The starting design was a nanobody (VHH) modelled against an acyl-CoA thioesterase from Alcaligenaceae.

Target sequence: MPVRWGDLDALNHVNNTLYFRYAEEARVCLFAQAGILLPSTRVGVLAHASLDFVKPLLYPSTAVVRLTLVRIGRSSMELDVSIECEEDPGKIYAKGKNIMVGTDSASGKSSPWTAPELAGFARCFL

Starting design: QVQLQESGGGLVQPGGSLRLSCAASGRTFSTYLMGWFRQAPGKGREFVASIFWSIGSTDYTDSVKGRFTISRDNAKNTMYLQMNNLKPEDTATYYCARRTLYVRAGRVGYDVHWGQGTQVTVSS

Predicted complex (target, then binder):
């Protein structure tokens, strides 16, 4: 994800809140790879997001977001999140956790992952 | 990082059985999706079986259904592949694996870690 000039704070660093938007974009890409395309009757609602900020992203640069499947429950998914910089390989810029709940968009209630959805997630992480 | 080590391969006659083990270090299996893959000489790696550790959901390629069983032991941090009624076409190097999804410049990519594999040979 290209870092934009408007992402910078007064210290010429990427505003820490934007790291969560980079993680959000990666989760959207995950769902698309799993075959869950928006608009959909199924949504992943973010129930928890945390990040430790290790190193400031600067402009210009390209953020790389890595997602590792830590746990999948009946209607939940826990992901380890790592944010890196393409121009500085092997260095961690932020790390943390996202927890999502599979939610029926019509009812707004959580609902179990379906067999096709589990197959889609397996394609992403196997 | 998780380190994966396969074991339990060997030479067996048709109709025989083997149990493969995949031991992980660095993190537990209790929360991961894990899979078994195999590669016959001159062929690409193919999917064999997978398990979602947390919910026990399993999947198998058609050619092994009813003969192979994937299982887990969270206390030992180990995944197993029980292979029964082995056939010559099951001859391959068997790998356990997982991967991490990444997003770079609007493209999706994958990092895969494979062990050295364990050889299974089925012949009379």
């Amino acid at each position: 994800m290209p870092v934009r000039w408007g992402d910078l704070d007064a210290l010429n660093h990427v505003n820490n809140t934007l790291y969560f938007r980079y993680a959000e974009e990666a989760r959207v890409c995950l769902f698309a790879q799993a075959g869950i395309l928006l608009p959909s009757t199924r949504v992943g609602v973010l129930a928890h997001a945390s990040l430790d900020f290790v190193k400031p992203l600067l402009y210009p640069s390209t953020a790389v977001v890595r997602l590792t499947l830590v746990r999948i429950g009946r209607s939940s998914m826990e992901l380890d999140v790592s944010i890196e910089c393409e121009e500085d390989p092997g260095k961690i810029y932020a790390k943390g956790k996202n927890i999502m709940v599979g939610t029926d968009s019509a009812s707004g209630k959580s609902s179990p992952w379906t067999a096709p959805e589990l197959a889609g997630f397996a394609r992403c992480f196997l | 990082q998780v380190q994966l080590q396969e074991s339990g391969g060997g030479l067996v006659q048709p109709g025989g059985s083997l149990r493969l083990s995949c031991a992980a270090s660095g993190r537990t299996f209790s929360t991961y999706l894990m899979g078994w893959f195999r590669q016959a000489p001159g062929k690409g790696r193919e999917f064999v079986a997978s398990i979602f550790w947390s919910i026990g959901s399993t999947d198998y390629t058609d050619s092994v259904k009813g003969r192979f069983t994937i299982s887990r032991d969270n206390a030992k941090n180990t995944m197993y592949l029980q292979m029964n009624n082995l056939k010559p076409e099951d001859t391959a190097t068997y790998y356990c694996a997982r991967r991490t999804l990444y997003v770079r410049a609007g493209r999706v990519g994958y990092d895969v870690h494979w062990g050295q594999g364990t050889q299974v040979t089925v012949s009379s």

All structures were computer-generated, and all effects on binding were predicted from them rather than measured. Numbering ran sequentially along each chain, not by an antibody scheme.

The binder's CDR3 lay along a target strand, L101 and V103 pairing backbones with target L67 and V65, while binder R99 held the target's C-terminus. CDR1 met the same strand at target V70, and CDR2 covered target I72, L118 and A122. This design served as the first lead.

The first mutant combined Y to G at position 32, L to F at position 101 and A to N at position 105. Y32 had rested on target L69 and V70, L101 had touched target L30 and C124, and A105 had grazed target M1 and T62. Should these replacements be adopted, the prediction ran, the target would be held more tightly. F101 additionally reached target C29, Q33, L67 and F125, N105 hydrogen-bonded to target E86, and G32 kept the backbone bond to target V70. The aromatic ring plausibly filled a mostly hydrophobic pocket better, though no single replacement could be credited. This mutant became the current lead.

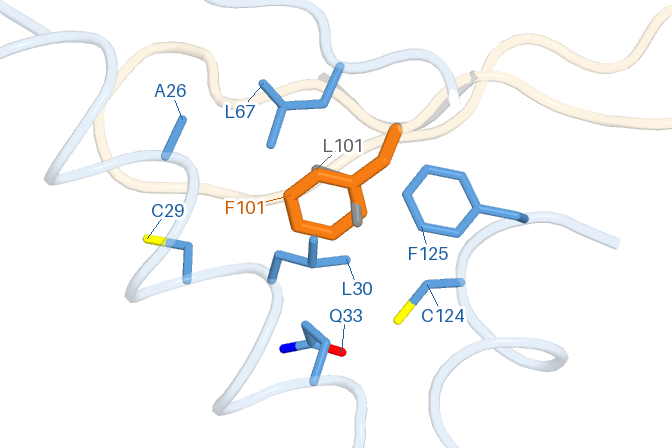
L to F at binder position 101, with the old side chain gray, the new one orange, and target residues including L30, C124 and F125 blue. In every panel, a dashed line is a polar contact in that particular model; the text goes by what most predictions agree on, which may be fewer bonds.

Next came S to R at position 30, where serine had only brushed target L69 and V70. With this replacement, the predicted affinity for the target rose. R30 lay against target V70 and formed a salt bridge with target E78, so its length and positive charge probably recruited an acid beyond serine's reach. It was carried forward.

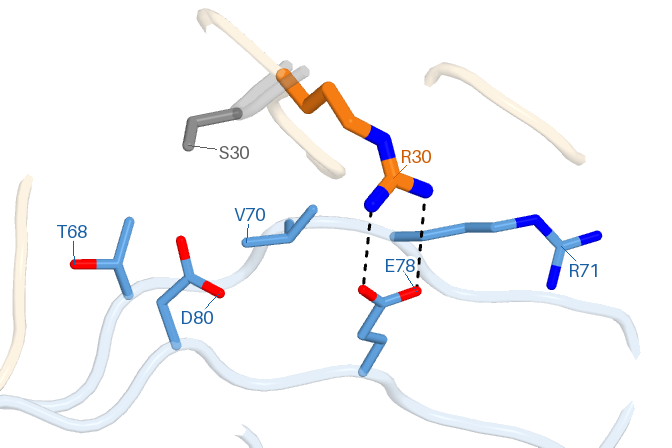
S to R at binder position 30, near target V70, R71 and E78.

T to S at position 100 altered a residue that sat against target R66 and T68. Computed binding, given this replacement, dropped. Serine still touched R66 but no longer T68, suggesting that threonine's methyl group supplied useful packing across the strand. Threonine stayed.

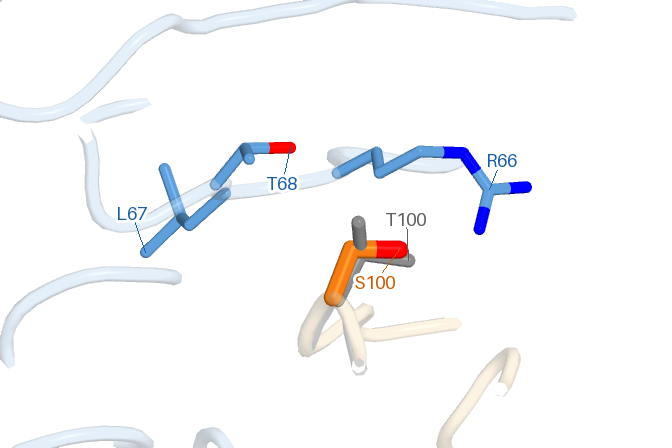
T to S at binder position 100, beside target R66, L67 and T68.

Y to S at position 102 removed a ring that had lain on target V64 and R66. The predicted verdict on this mutant was a roughly equivalent binder. Serine retained only the R66 contact, so the ring apparently added little on balance. The current lead was unchanged.

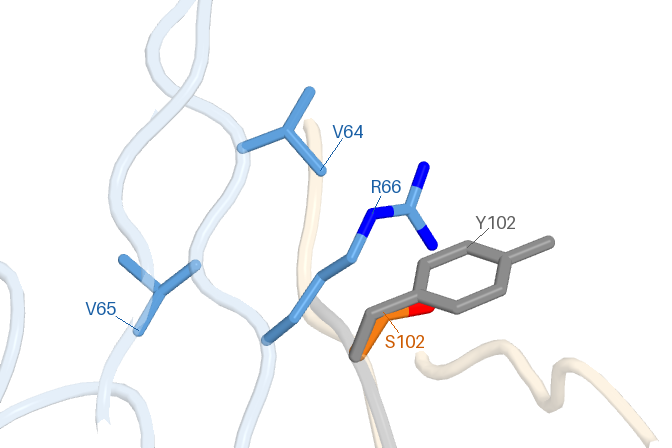
Y to S at binder position 102, beside target V64, V65 and R66.

Another mutant paired S to T at position 57 with Y to T at position 102. S57 had skimmed target L118, and Y102 had covered target V64 and R66. With both replacements, the modelled complex seemed more tightly bound. T57 remained at the fringe of L118 and T102 touched only R66, so the contacts did not explain the gain. Threonine's preference for extended backbones might have helped at either site. Both entered the current lead.

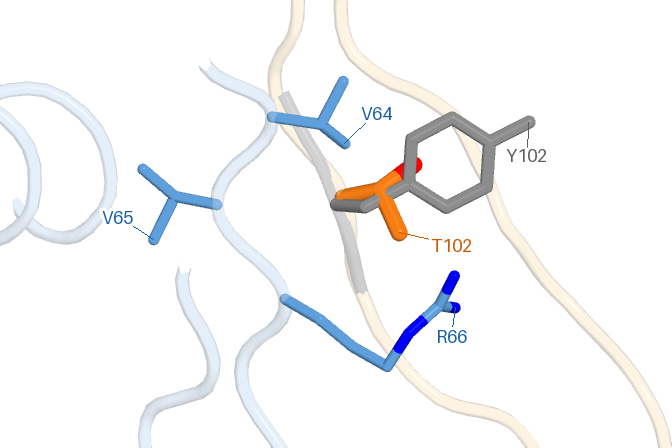
Y to T at binder position 102, beside target V64, V65 and R66.

R to I at position 99 replaced an arginine that hydrogen-bonded to the backbone of target R123, C124 and L126 and leaned on target F125 and L126. In this mutant, predicted target binding was greatly diminished. No reliable bound arrangement emerged. Arginine's positive, hydrogen-donating tip likely suited the exposed carbonyls at the end of the target's last helix, which isoleucine could not satisfy. R99 was retained.

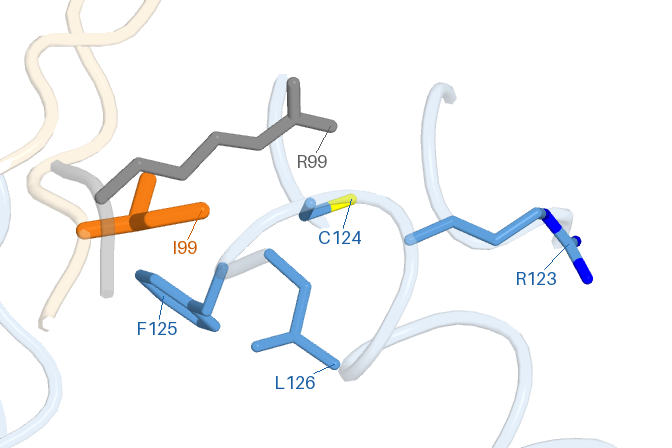
R to I at binder position 99, with target R123 through L126.

F to P at position 52 exchanged a ring seated on target I72, L118 and A122. Should proline be adopted, the target was expected to be held far more weakly. The mutant could not be placed with confidence, leaving no new contacts to read. Lost hydrophobic coverage was a likely cause, and proline might also have distorted CDR2. It was set aside.

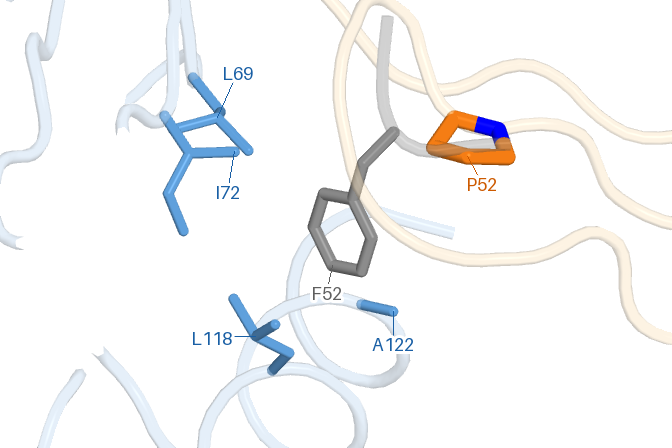
F to P at binder position 52, with target I72, L118 and A122.

F to R at position 52 was then combined with F to K at position 101. The former ring had covered target I72, L118 and A122, and the latter had occupied the pocket around target L30, L67 and F125. With these replacements, the computed affinity fell sharply. Again the bound position was too uncertain to interpret. Burying charges against nonpolar surfaces was probably costly, although the two effects could not be separated. Both phenylalanines stayed.

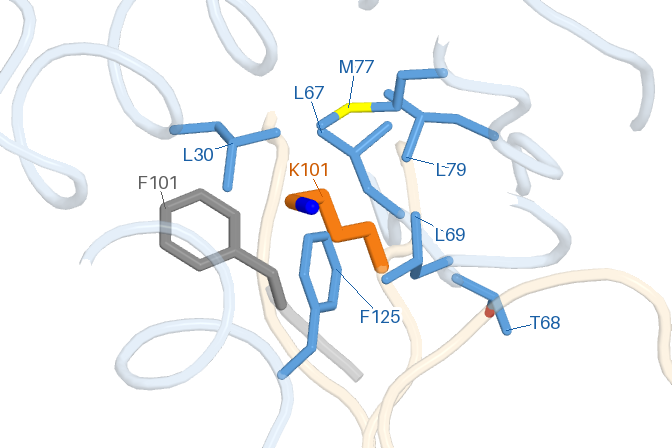
F to K at binder position 101, with the mutant laid onto the earlier design's pose near target L30, L67 and F125.

The next mutant carried T to H at position 31, F to A at position 52 and Y to S at position 110. T31 had grazed target L69 and V70, F52 had covered the patch around target I72, and Y110 had rested on target C124. Modelled binding, given these replacements, dropped steeply. H31 stayed peripheral, A52 scarcely reached I72, and S110 made no lasting contact. Binder G32 also lost its backbone bond to target V70. Stripping away the aromatic packing was the likeliest cause, with the share of each replacement unknown. None was kept.

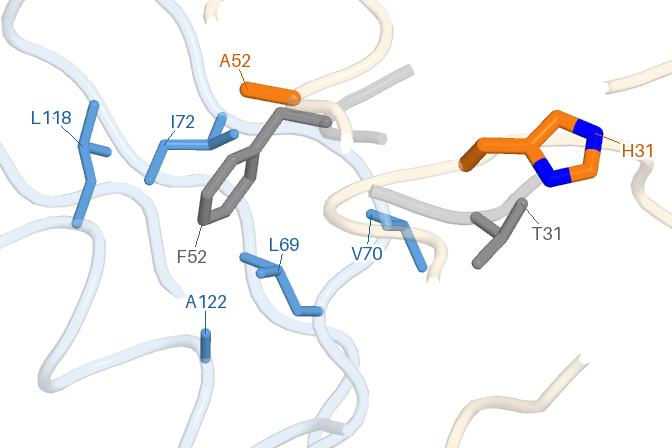
F to A at binder position 52 and T to H at position 31, near target V70, I72 and L118.

R to S at position 30 restored the original residue in place of an arginine that touched target V70 and paired with target E78, but also lay near the like charge of target K97. The computed verdict was an impaired binder. Serine made only glancing contact with target L69 and V70. The salt bridge and packing apparently outweighed any repulsion, and R30 remained.

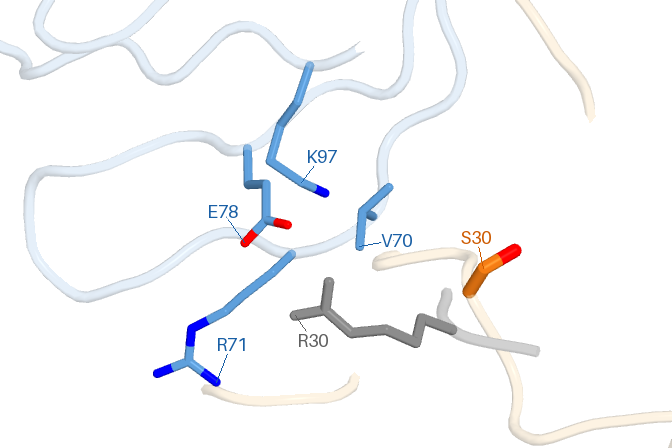
R to S at binder position 30, with target V70, E78 and K97.

F to V at position 52, I to Q at position 55 and N to A at position 105 came together. F52 and I55 had shared target I72 and L118, and N105 had bonded to target E86. With these replacements, the predicted complex seemed much more loosely bound. V52 reached only L118, Q55 touched L118 and hydrogen-bonded to the backbone of target R74 and W113, and A105 gave up the E86 bond. Binder R30 lost its bridge to target E78, while binder R27 gained one to target D80. The binder appeared to have shifted, with new polar contacts failing to repay those lost and the thinner packing. The current lead stood.

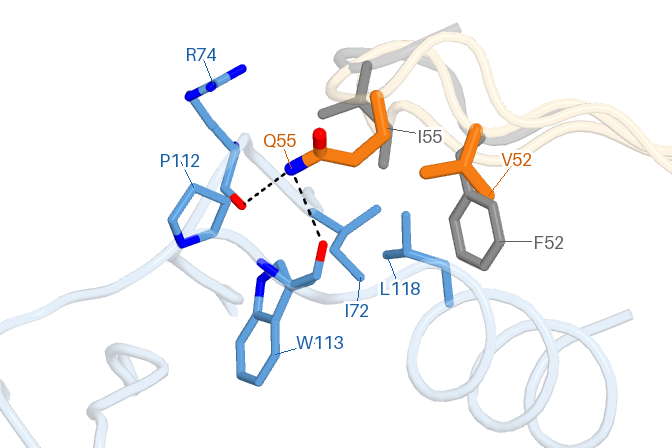
I to Q at binder position 55 and F to V at position 52, with the old binder laid onto the new pose near target I72, R74, W113 and L118.

R to F at position 30 was tried with I to S at position 55. R30 had engaged target V70 and E78, and I55 had lain over target I72, G73 and L118. For this mutant, computed target binding was severely diminished. Neither new residue stayed in touch with the target. Losing a charge pair and a hydrophobic contact together probably accounted for the fall, despite a new bond from binder S54 to the backbone of target I72. The pair was dropped.

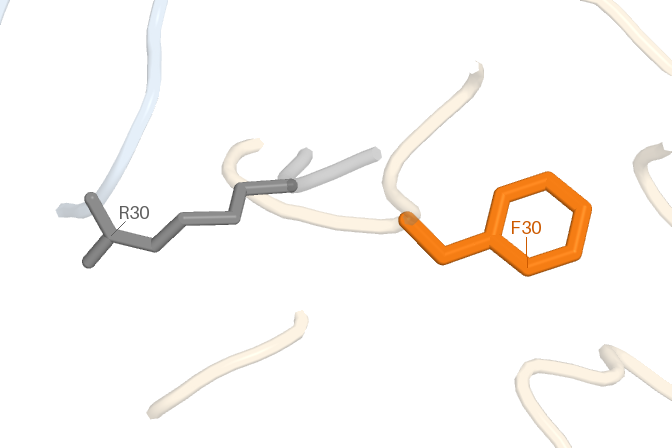
R to F at binder position 30, with the old binder laid onto the new pose and no target residue near enough to draw.

F to Y at position 52 added a hydroxyl to the ring on target I72, L118 and A122. Should tyrosine be adopted, the target was predicted to be held about equally tightly. Y52 still covered I72 and L118 and hydrogen-bonded to the backbone of L118 and A122. Keeping the ring seemed to be what mattered, and the new bonds perhaps only offset the cost of taking the hydroxyl out of water. The current lead kept F52.

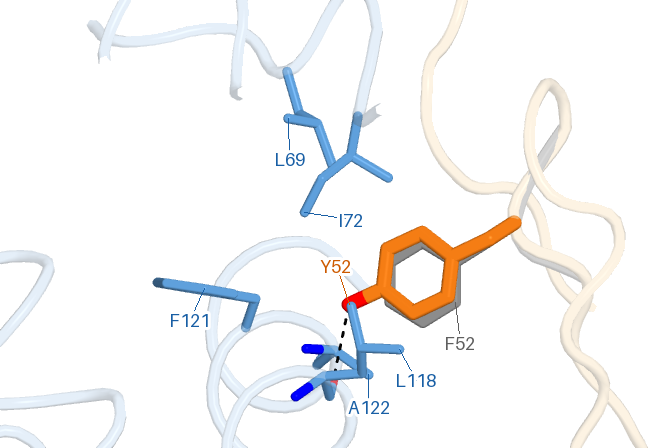
F to Y at binder position 52, with target I72, L118 and A122.

A further mutant joined R to S at position 30, N to A at position 105 and Y to F at position 110. The old residues had engaged target V70 and E78, target E86, and target C124, respectively. With these replacements, the expected affinity fell a long way. S30 and A105 merely skimmed the surface, whereas F110 rested on target Q33 and C124. Binder V108 lost touch with Q33. Since serine at position 30 had cost less alone, the lost E86 bond or the missing tyrosine hydroxyl probably added to the damage. Nothing was carried forward.

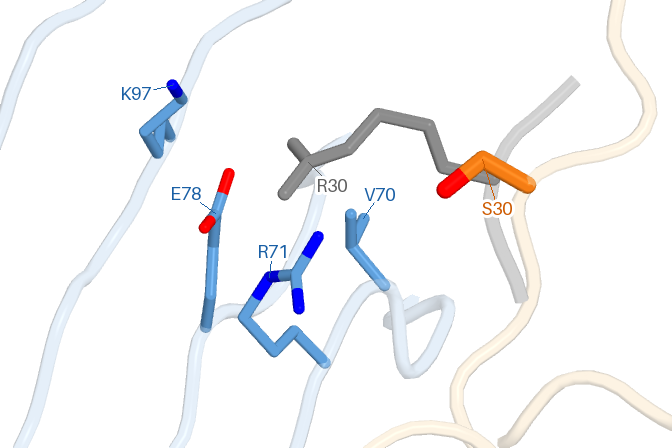
R to S at binder position 30, near target V70, R71, E78 and K97.

V to P at position 112 changed a CDR3 residue with no persistent target contact. Predicted binding, given this replacement, rose. Proline did not engage the target either, and binder F47 and S50 lost contact with target L126, so the contacts offered no explanation. Proline might have stiffened the loop in its bound shape. This mutant became the current lead.

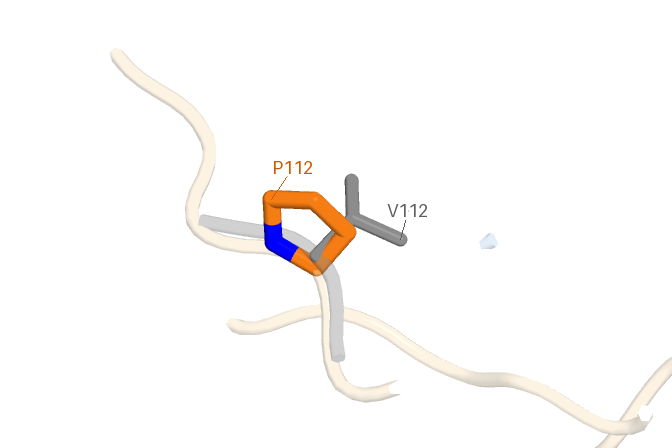
V to P at binder position 112, with no target residue close enough to show.

R to L at position 104 replaced an arginine lying against target V64. The modelled verdict was an approximately equivalent binder. Leucine touched target T62 and E86 instead, and a hydrogen bond to target R66 passed from binder T100 to T102. These exchanges seemed to cancel, and R104 stayed.

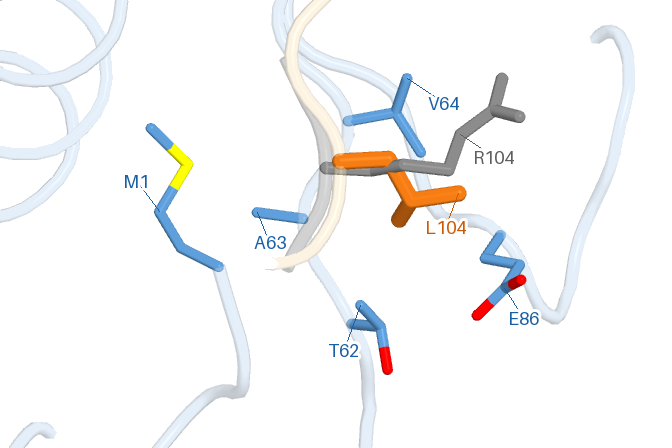
R to L at binder position 104, with target T62, V64 and E86.

The best design overall carried R30, G32, T57, F101, T102, N105 and P112. It was predicted to bind far better than the starting design, with a confidently modelled interface.

Final design: QVQLQESGGGLVQPGGSLRLSCAASGRTFRTGLMGWFRQAPGKGREFVASIFWSIGTTDYTDSVKGRFTISRDNAKNTMYLQMNNLKPEDTATYYCARRTFTVRNGRVGYDPHWGQGTQVTVSS

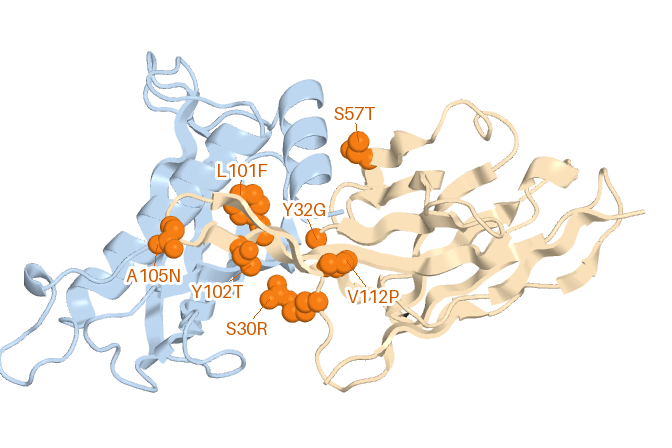
The whole final complex, with the target pale blue, the binder pale orange, and side chains differing from the start as orange spheres.

The predictions favored a binder that paired its backbone with the target strand from V65 to V70, using positions 103, 101 and 32, and covered the nonpolar surfaces alongside. That meant an aromatic ring, F or Y, at binder position 52 over target I72 and L118. F101 in the pocket by target L30 and F125, I55 on target I72, and Y110 on target C124 also belonged to the favored design, though they were varied only in combination.

Among polar contacts, the predictions favored arginine at binder position 99 for the target's C-terminal backbone, arginine at 30 for target E78 and, less certainly, asparagine at 105 for target E86. They preferred threonine to serine at binder position 100 and proline to valine at 112, while 102 accepted small polar residues and 104 accepted leucine. They argued against losing the ring at 52, giving up either anchoring arginine, and combinations that put charged or polar side chains in place of the hydrophobic ones at 52, 55 and 101.